# Mutating a nanobody against alkylmercury lyase

The target is an alkylmercury lyase from Actinomycetes, or possibly one domain of it. The nanobody's modelled site takes in parts of two helices, an adjoining loop and the chain ends. Every structure and outcome here is a computational prediction, and none comes from an assay.

Target sequence: MEIELAVVPDCPNAEAARQVLRQALAEIELDGAALVTRVVSSEAEAREIGFVGSPSIRFNGQDPFVEPGQQVGLSCRMYRTPAGLRGVPGVQAVRQALLDALTAESP

Starting nanobody: EVQLVESGGGLVQPGGSLRLSCAASGGTFSSRLTGWFRQAPGKEREFVAAIHSKVGFTAYADSVKGRFTISADNSKNTAYLQMNSLKPEDTAVYYCAKLRGRGDFDWGQGTLVTVSS

A model of the two together, with the target as the first chain:
Amino acid sequence: MEIELAVVPDCPNAEAARQVLRQALAEIELDGAALVTRVVSSEAEAREIGFVGSPSIRFNGQDPFVEPGQQVGLSCRMYRTPAGLRGVPGVQAVRQALLDALTAESP
Amino acid sequence: EVQLVESGGGLVQPGGSLRLSCAASGGTFSSRLTGWFRQAPGKEREFVAAIHSKVGFTAYADSVKGRFTISADNSKNTAYLQMNSLKPEDTAVYYCAKLRGRGDFDWGQGTLVTVSS
Repeated sequence: MEIELAVVPDCPNAEAARQVLRQALAEIELDGAALVTRVVSSEAEAREIGFVGSPSIRFNGQDPFVEPGQQVGLSCRMYRTPAGLRGVPGVQAVRQALLDALTAESP
Repeated sequence: EVQLVESGGGLVQPGGSLRLSCAASGGTFSSRLTGWFRQAPGKEREFVAAIHSKVGFTAYADSVKGRFTISADNSKNTAYLQMNSLKPEDTAVYYCAKLRGRGDFDWGQGTLVTVSS
């Protein structure tokens, strides 16, 4: 499993997203997994990887939180959470997406 | 690393049932993601079912939904696969796998299930 945090330069939510991701990993005892940070600094790169805003969390190159109608770009991203709109996804949503990705992996 | 031992395989008629067990040793008693995979002769290994009881997660391959049930007893560090309404296409070696902290899996040696008249 490759786990990636994709952000624009100086994203104000980068550290919060990293902490949410670390907590989700710890809850399923995957806290030894490598987390790679990718800085997306051009519209061309955003188009190449399907980057729909900062921060994005990607598992094996795929963002589990992409919604219909989201546009590729370097903008700030909002997530729907039980507590309302936030700049990062909820821990439980990240945990669920991790487990779904792990069960989709071929051995 | 965790050592995994599967048991409960055997020969069963179509429509029959078996219960597989996966006993883990040498690791924590945590409810790390535990899965069952199977490999039929001449085929690639495929996912069957997974459980993470600490967080209330279960998943099943479409081919086994409604027939197979995964469960865990964390006090015994054991996972179970209840297989009902077995079909000849369920014939395979069944492997238990348990998630490691780095994101790879520990694997058992497998237990053979044969569904035949």

Numbering is sequential along each chain and follows no antibody scheme. Each round mutates the baseline, meaning the best design so far. Mutated positions always belong to the nanobody, and target residues are marked as such.

Round 1. S31T/F57Y changes Ser31 in CDR1, which grazes target Glu29, and Phe57 in CDR2, which lies against target Gln96, Leu99 and Thr103. The way I see it, this is a predicted gain for binding, and it becomes the baseline. Thr31 hydrogen-bonds to target Glu29, while Tyr57 keeps the ring's contacts and adds a hydrogen bond to target Asp100. Both hydroxyls suit acidic partners, so either mutation could be responsible.

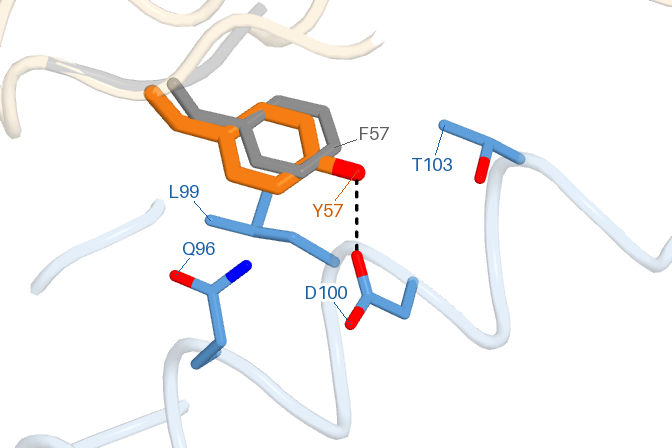
F57Y beside target Gln96, Leu99, Asp100 and Thr103, with the old side chain gray, the new one orange and target residues blue. In every panel, a dashed line is a polar contact in that particular model; some don't hold up in repeat predictions, and the text doesn't count them.

Round 2. G101L/R102K alters CDR3, where Gly101 makes backbone hydrogen bonds with target Gly32 and Ala33, and Arg102 brushes the same loop. Predicted binding strength seems lower than for the baseline. Leu101 bonds to the backbone of target Met1 instead, and Lys102 makes only faint contact. A side chain at 101 may hinder the close approach that glycine allows.

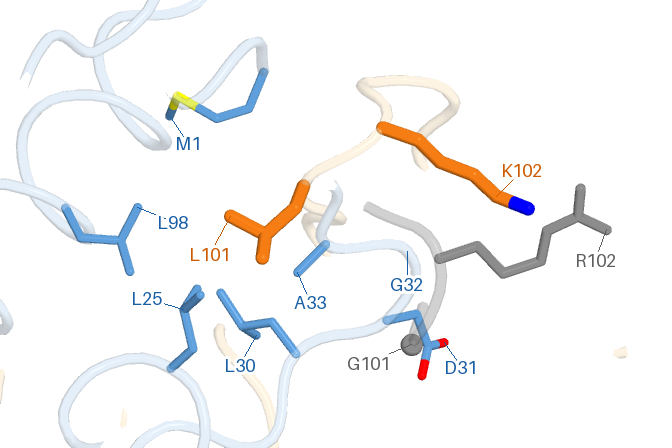
G101L/R102K near target Met1, Leu30 and Gly32, with the old binder laid onto the new pose.

Round 3. L33M/H52S/L99K replaces three side chains that meet hydrophobic target residues: Leu33 touches Leu99 and Leu102, His52 touches Ile28 and Leu99, and the nanobody's own Leu99 touches Leu30 and Leu102. According to the structural model, this greatly decreases binding. No reliable pose emerges. Shrinking one side chain and charging another probably undermines the nonpolar patch.

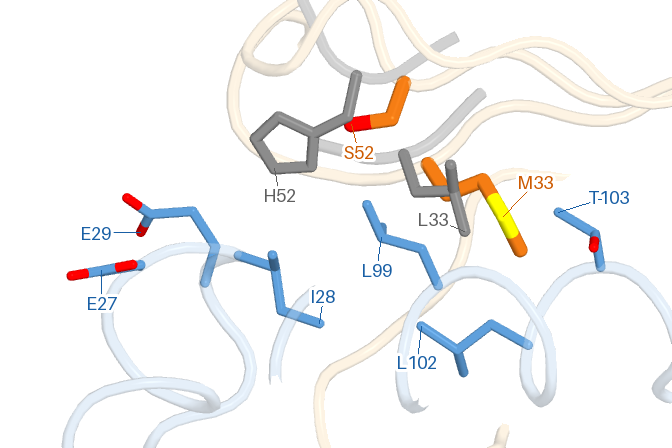
L33M/H52S near target Ile28, Leu99 and Leu102.

Round 4. R32Y/A50N/Y57M changes Arg32, which contacts target Glu29, Ala50, which skims target Thr103, and Tyr57 on the target helix. The substitutions sharply reduce predicted affinity. The nanobody docks differently, with Asn50 against target Ser75 and Met57 against target Leu74. Losing the ring and its hydroxyl may release the original site.

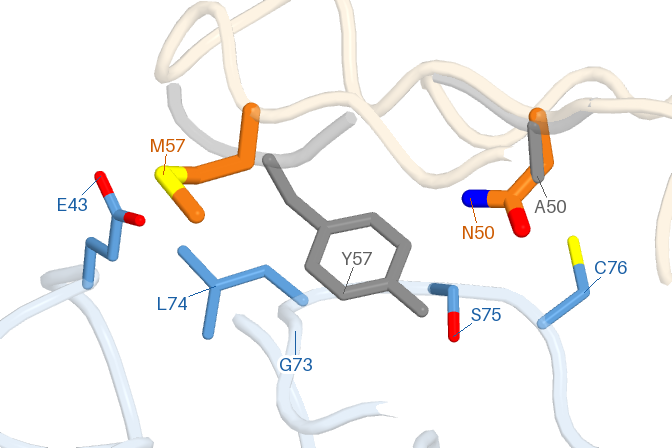
Y57M/A50N near target Leu74 and Ser75, with the old binder laid onto the new pose.

Round 5. Y57M/G101R exchanges the helix-bound Tyr57 and the loop-bound Gly101. Scored computationally, the variant is strongly detrimental. The pose shifts: Met57 meets target Met1, and Arg101 only grazes target Leu99, Thr103 and Glu105. Two likely anchors disappear together, so their shares cannot be separated.

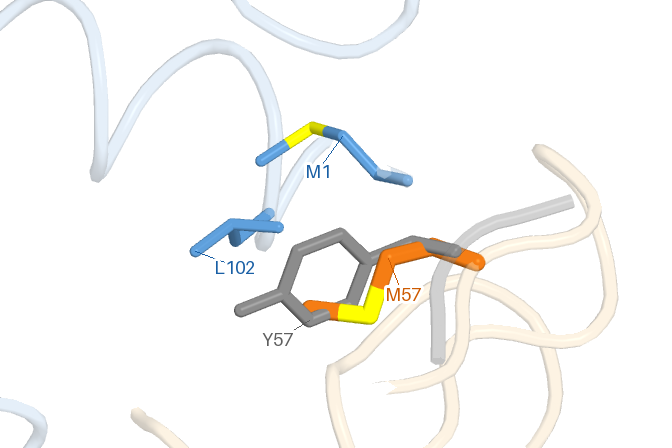
Y57M near target Met1 and Leu102, with the old binder laid onto the new pose.

Round 6. K54H/R102M changes two lightly engaged residues, Lys54 beside target Glu27 and Glu29, and Arg102 beside the target loop. I read this as a predicted loss for binding. Met102 nestles against target Met1, Ile3, Leu30 and Ala33, but nanobody Arg32 lets go of target Glu29. Removing two positive charges near an acidic surface may also cost something.

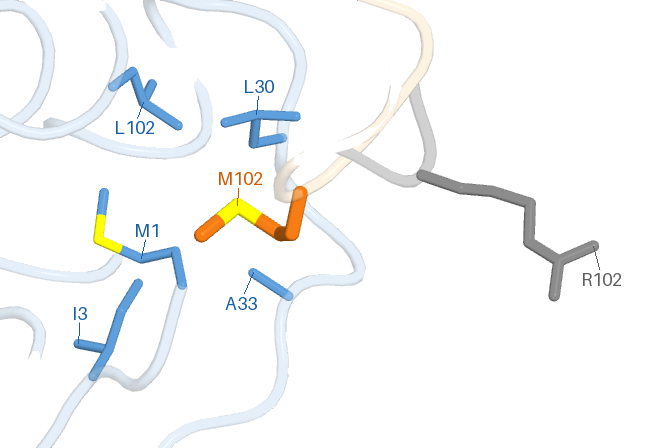
R102M among target Met1, Ile3, Leu30 and Ala33, with the old binder laid onto the new pose.

Round 7. V55R/G101P replaces Val55, which rests against target Arg95, and the backbone-bonding Gly101. Modelled binding seems weaker than the baseline's. In a different pose, Arg55 skims target Asn60 and the C-terminal region, while Pro101 meets target Thr103. Proline has no backbone NH to donate, and an arginine could be repelled by target Arg95.

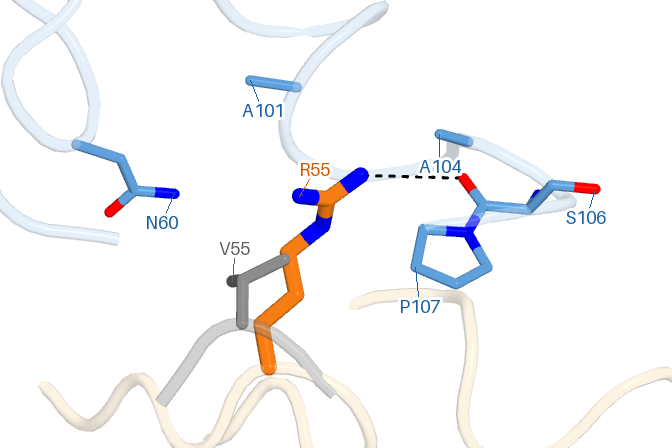
V55R near target Asn60, Ala104 and Pro107, with the old binder laid onto the new pose.

Round 8. A50L/R102Y alters Ala50, just within reach of target Thr103, and Arg102 at the target loop's edge. According to the model, this decreases binding. Leu50 now presses against target Thr103, and Tyr102 remains peripheral. Nanobody Lys54 gains a salt bridge to target Glu29, but Leu33 and Val55 lose target Leu99 and Arg95, suggesting that the extra bulk unsettles the fit.

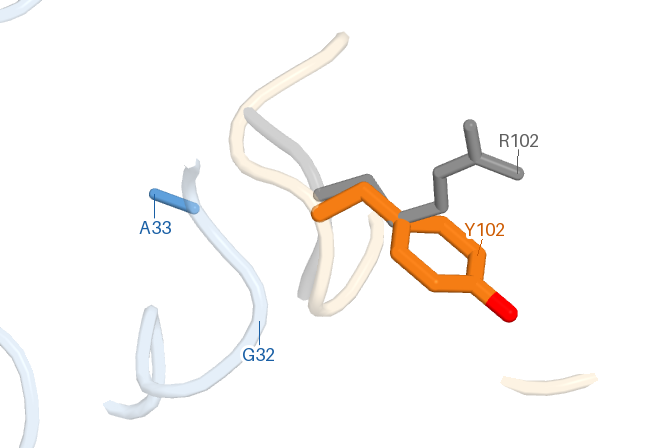
R102Y beside target Gly32 and Ala33.

Round 9. T31V/Y57I changes Thr31 and Tyr57, which hydrogen-bond to target Glu29 and Asp100, respectively. The substitutions greatly reduce predicted affinity. The model cannot place the nanobody with confidence. Neither replacement can make those bonds, and isoleucine probably covers the helix less well than a flat ring.

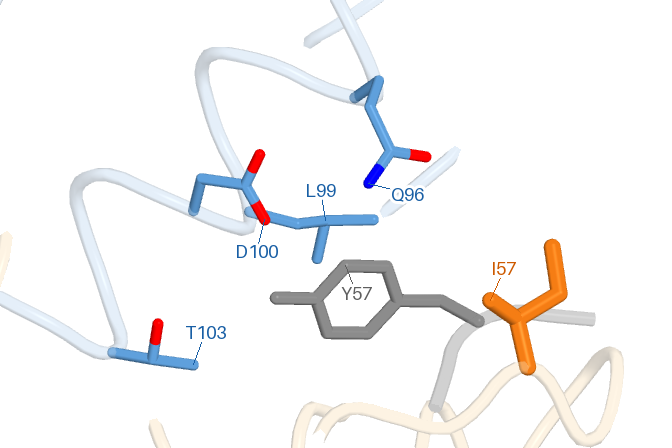
Y57I near target Gln96, Leu99, Asp100 and Thr103, with the variant laid onto the earlier design's pose.

Round 10. Y57L/G101W swaps Tyr57, against the target helix, and Gly101, against the target loop. The computed verdict is strongly detrimental. No dependable pose is found. A ring is removed where it seems useful and another added where space is probably tight.

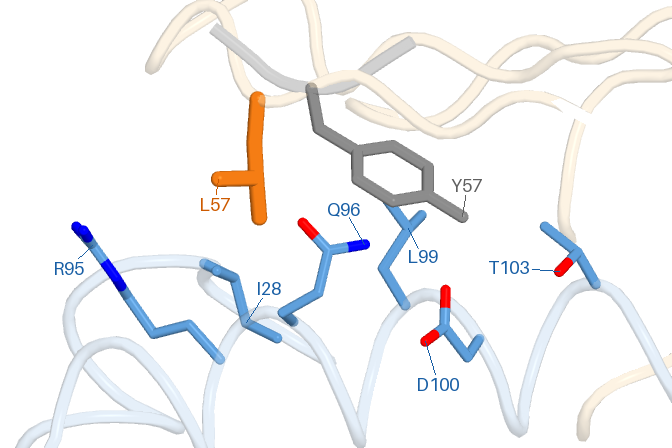
Y57L near target Gln96, Leu99, Asp100 and Thr103.

Round 11. T58I/R102S/F105H changes Thr58, which has no stable target contact, Arg102, which brushes the target loop, and Phe105, which grazes target Leu102. The way I see it, this is a predicted gain, and all three mutations enter the baseline. Ser102 sits against target Gly32 and bonds to its backbone, while nanobody Gly101 gains a backbone bond to target Met1. Ile58 and His105 make no lasting contact, so the compact serine is the likeliest contributor, though it is not tested alone.

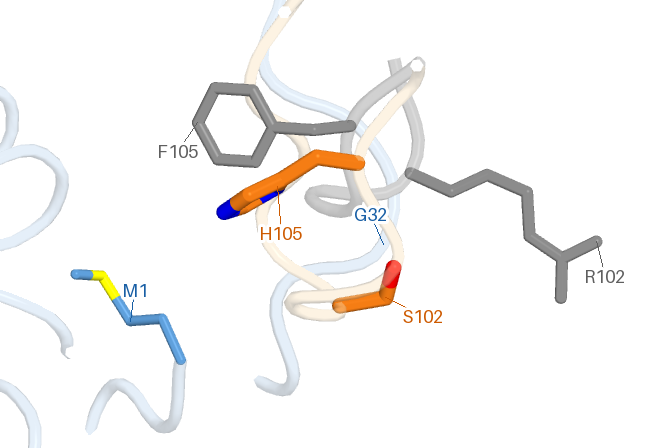
R102S/F105H with target Met1 and Gly32, the old binder laid onto the new pose.

Round 12. H52M/Y57I/G101K replaces three hydrogen-bonding residues: His52 at target Ile28, Tyr57 at target Asp100 and Thr103, and Gly101 at target Met1 and Asp31. Predicted binding strength seems far lower than the baseline's. The nanobody reorients, bringing Met52 to target Leu102 and Ile57 to target Met1. Those bonds plausibly help fix the original orientation.

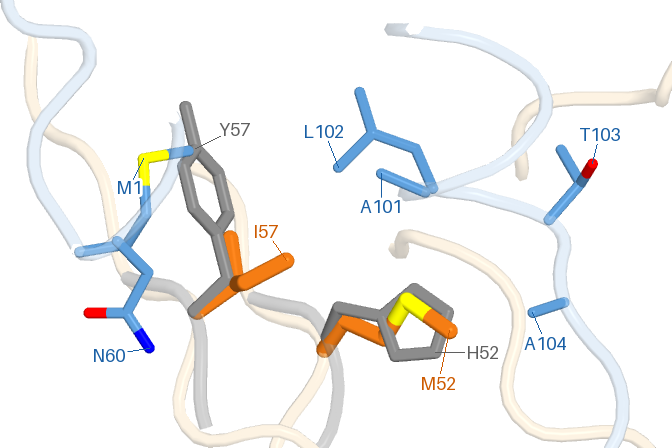
Y57I/H52M near target Met1 and Leu102, with the old binder laid onto the new pose.

Round 13. F29I/L99I changes Phe29, which has no consistent target contact, and Leu99, which lies against target Leu102. According to the structural model, this increases binding, and both mutations are carried forward. Ile99 keeps its partner and Ile29 stays out of contact, but nanobody Arg32 and Lys98 form salt bridges with target Glu29 and Asp31. The isoleucines may act indirectly, by adjusting the CDR loops.

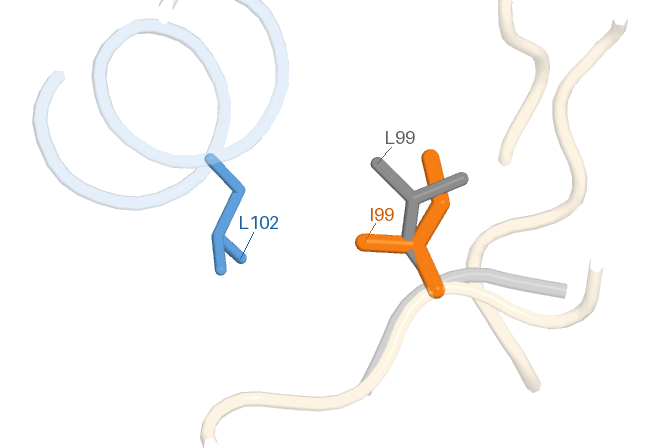
L99I beside target Leu102.

Round 14. H52Q/I99K alters His52, bonded to the backbone of target Ile28, and Ile99, against target Leu102. The substitutions markedly reduce predicted affinity. Gln52 moves to target Leu99, and Lys99 forms a salt bridge with target Glu105. That new pair seems a poor trade, since nanobody Lys98 and Gly101 both lose target Asp31, and Gly101 also loses target Met1.

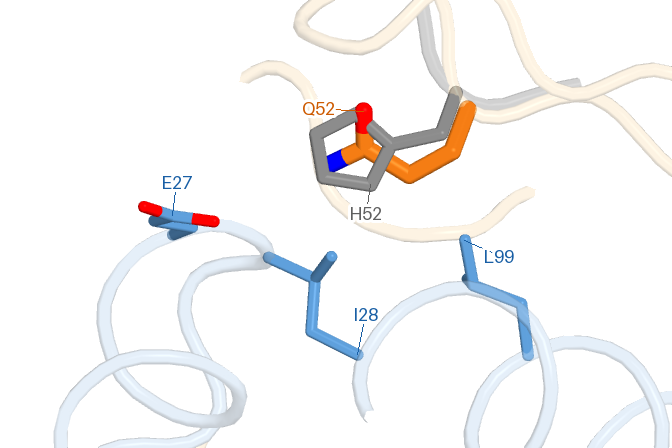
H52Q near target Glu27, Ile28 and Leu99.

Round 15. R32Q/G101L/S102N changes Arg32, salt-bridged to target Glu29, and Gly101 and Ser102, both bonded to the target backbone. Scored in the model, the variant is detrimental. Leu101 keeps its backbone bonds and adds broad contact, but Gln32 disengages and Asn102 loses the bond to target Gly32. The added packing apparently cannot repay those polar losses.

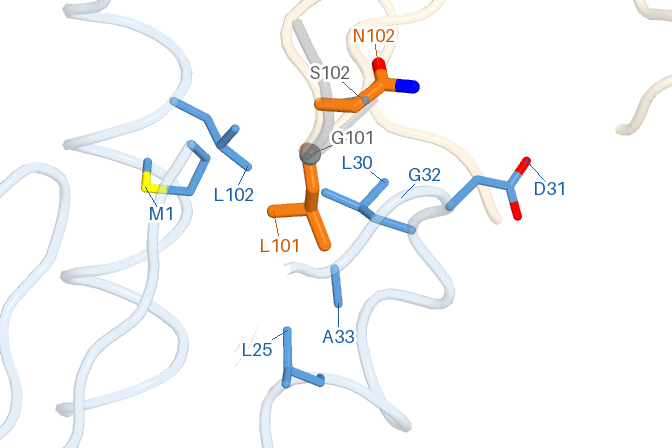
G101L/S102N near target Met1, Leu30, Asp31 and Gly32.

Round 16. G101I/S102P replaces the pair that bonds to the backbone of target Met1, Asp31 and Gly32. I see this as a large predicted loss. Ile101 touches target Met1, Gly32 and Ala33, but the backbone bonds vanish, and nanobody Ile99 leaves target Leu102. A branched residue followed by proline probably restricts the loop too much.

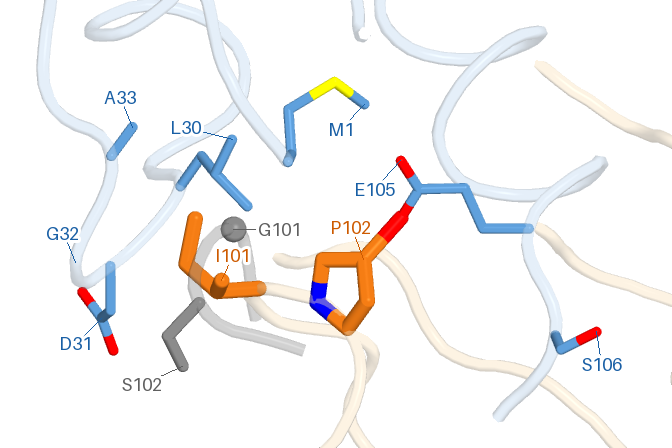
G101I/S102P near target Met1, Gly32, Ala33 and Glu105.

Round 17. Y57N/S102I changes Tyr57, hydrogen-bonded to target Leu99, Asp100 and Thr103, and Ser102, against target Gly32. Computed binding seems much weaker than the baseline's. No trustworthy pose results. Asparagine can hydrogen-bond but lacks tyrosine's reach and surface, and isoleucine may crowd the loop.

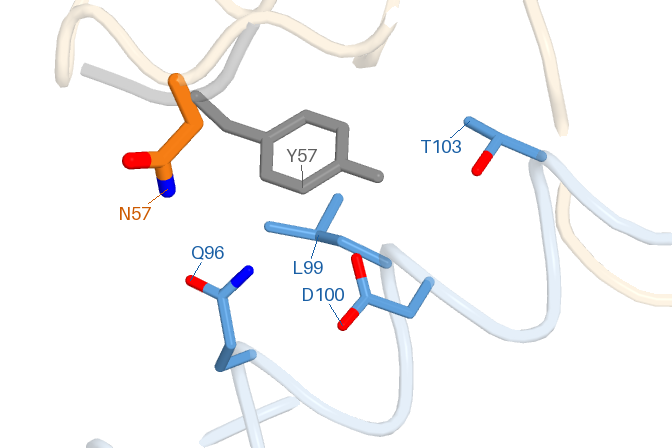
Y57N near target Gln96, Leu99, Asp100 and Thr103, with the variant laid onto the earlier design's pose.

Round 18. R32L/A59V/S102F alters Arg32, paired with target Glu29, Ala59, which skims target Thr103, and Ser102, bonded to target Gly32. According to the model, this decreases binding. Val59 meets target Thr103 and Phe102 covers target Gly32, Ala33 and Ala34, but the salt bridge and backbone bond are gone. Nonpolar contact again seems an inadequate replacement.

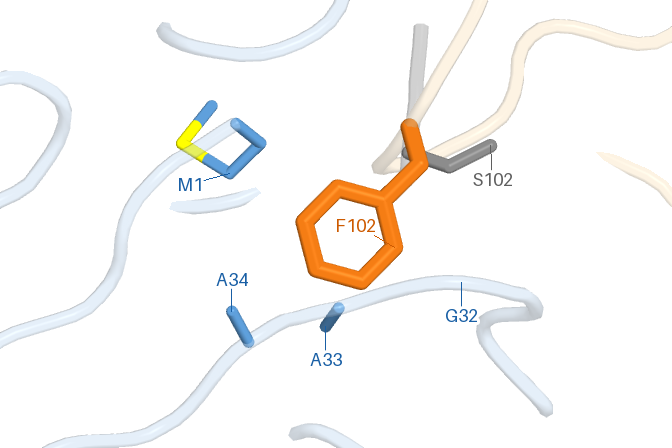
S102F beside target Gly32, Ala33 and Ala34.

Round 19. V55P/I99L changes Val55, against target Ile28 and Arg95, and Ile99, against target Leu102. The substitutions sharply reduce predicted affinity. Both new residues keep those partners, although nanobody Leu33 loses target Leu102 and Arg100 replaces Lys98 at target Asp31. These contacts do not explain so large a drop. Earlier baselines tolerate leucine at 99, so proline may be straining CDR2.

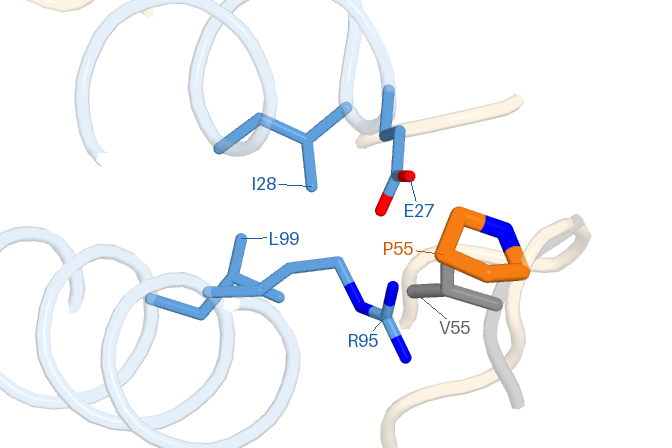
V55P near target Ile28, Arg95 and Leu99.

The best design is the round 13 variant, carrying F29I/S31T/F57Y/T58I/L99I/R102S/F105H. Its predicted binding is far better than the starting nanobody's, and its interface is modelled with confidence.

Final nanobody: EVQLVESGGGLVQPGGSLRLSCAASGGTISTRLTGWFRQAPGKEREFVAAIHSKVGYIAYADSVKGRFTISADNSKNTAYLQMNSLKPEDTAVYYCAKIRGSGDHDWGQGTLVTVSS

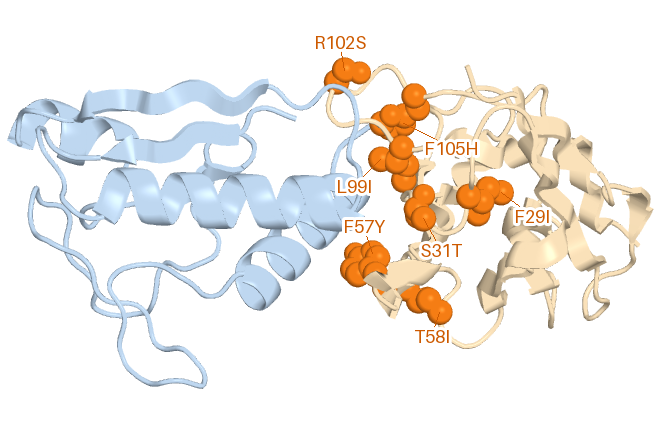
The whole final complex, with the target pale blue, the binder pale orange and side chains that differ from the start as orange spheres.

Because every round combines mutations, preferences at single positions are inferences. The predictions favor an aromatic ring at nanobody position 57, ideally tyrosine, lying along target Gln96, Leu99 and Thr103 and hydrogen-bonding to target Asp100. Around it they favor nonpolar Leu33, Val55 and Ile99 over the target's helices, with His52 bonding to the backbone of target Ile28. Framework Phe47 meets target Thr103, while Phe37, Arg45 and Trp107 surround target Pro107.

At the target loop, the predictions favor positive Arg32 and Lys98 opposite target Glu29 and Asp31, and small Gly101 and Ser102 for backbone pairing. They disfavor nonaromatic residues at nanobody position 57, lysine at 99, any replacement tried at 32, 52 or 101, and proline at 55 or 102. Above all, they discourage trading the loop's hydrogen bonds and salt bridges for hydrophobic bulk.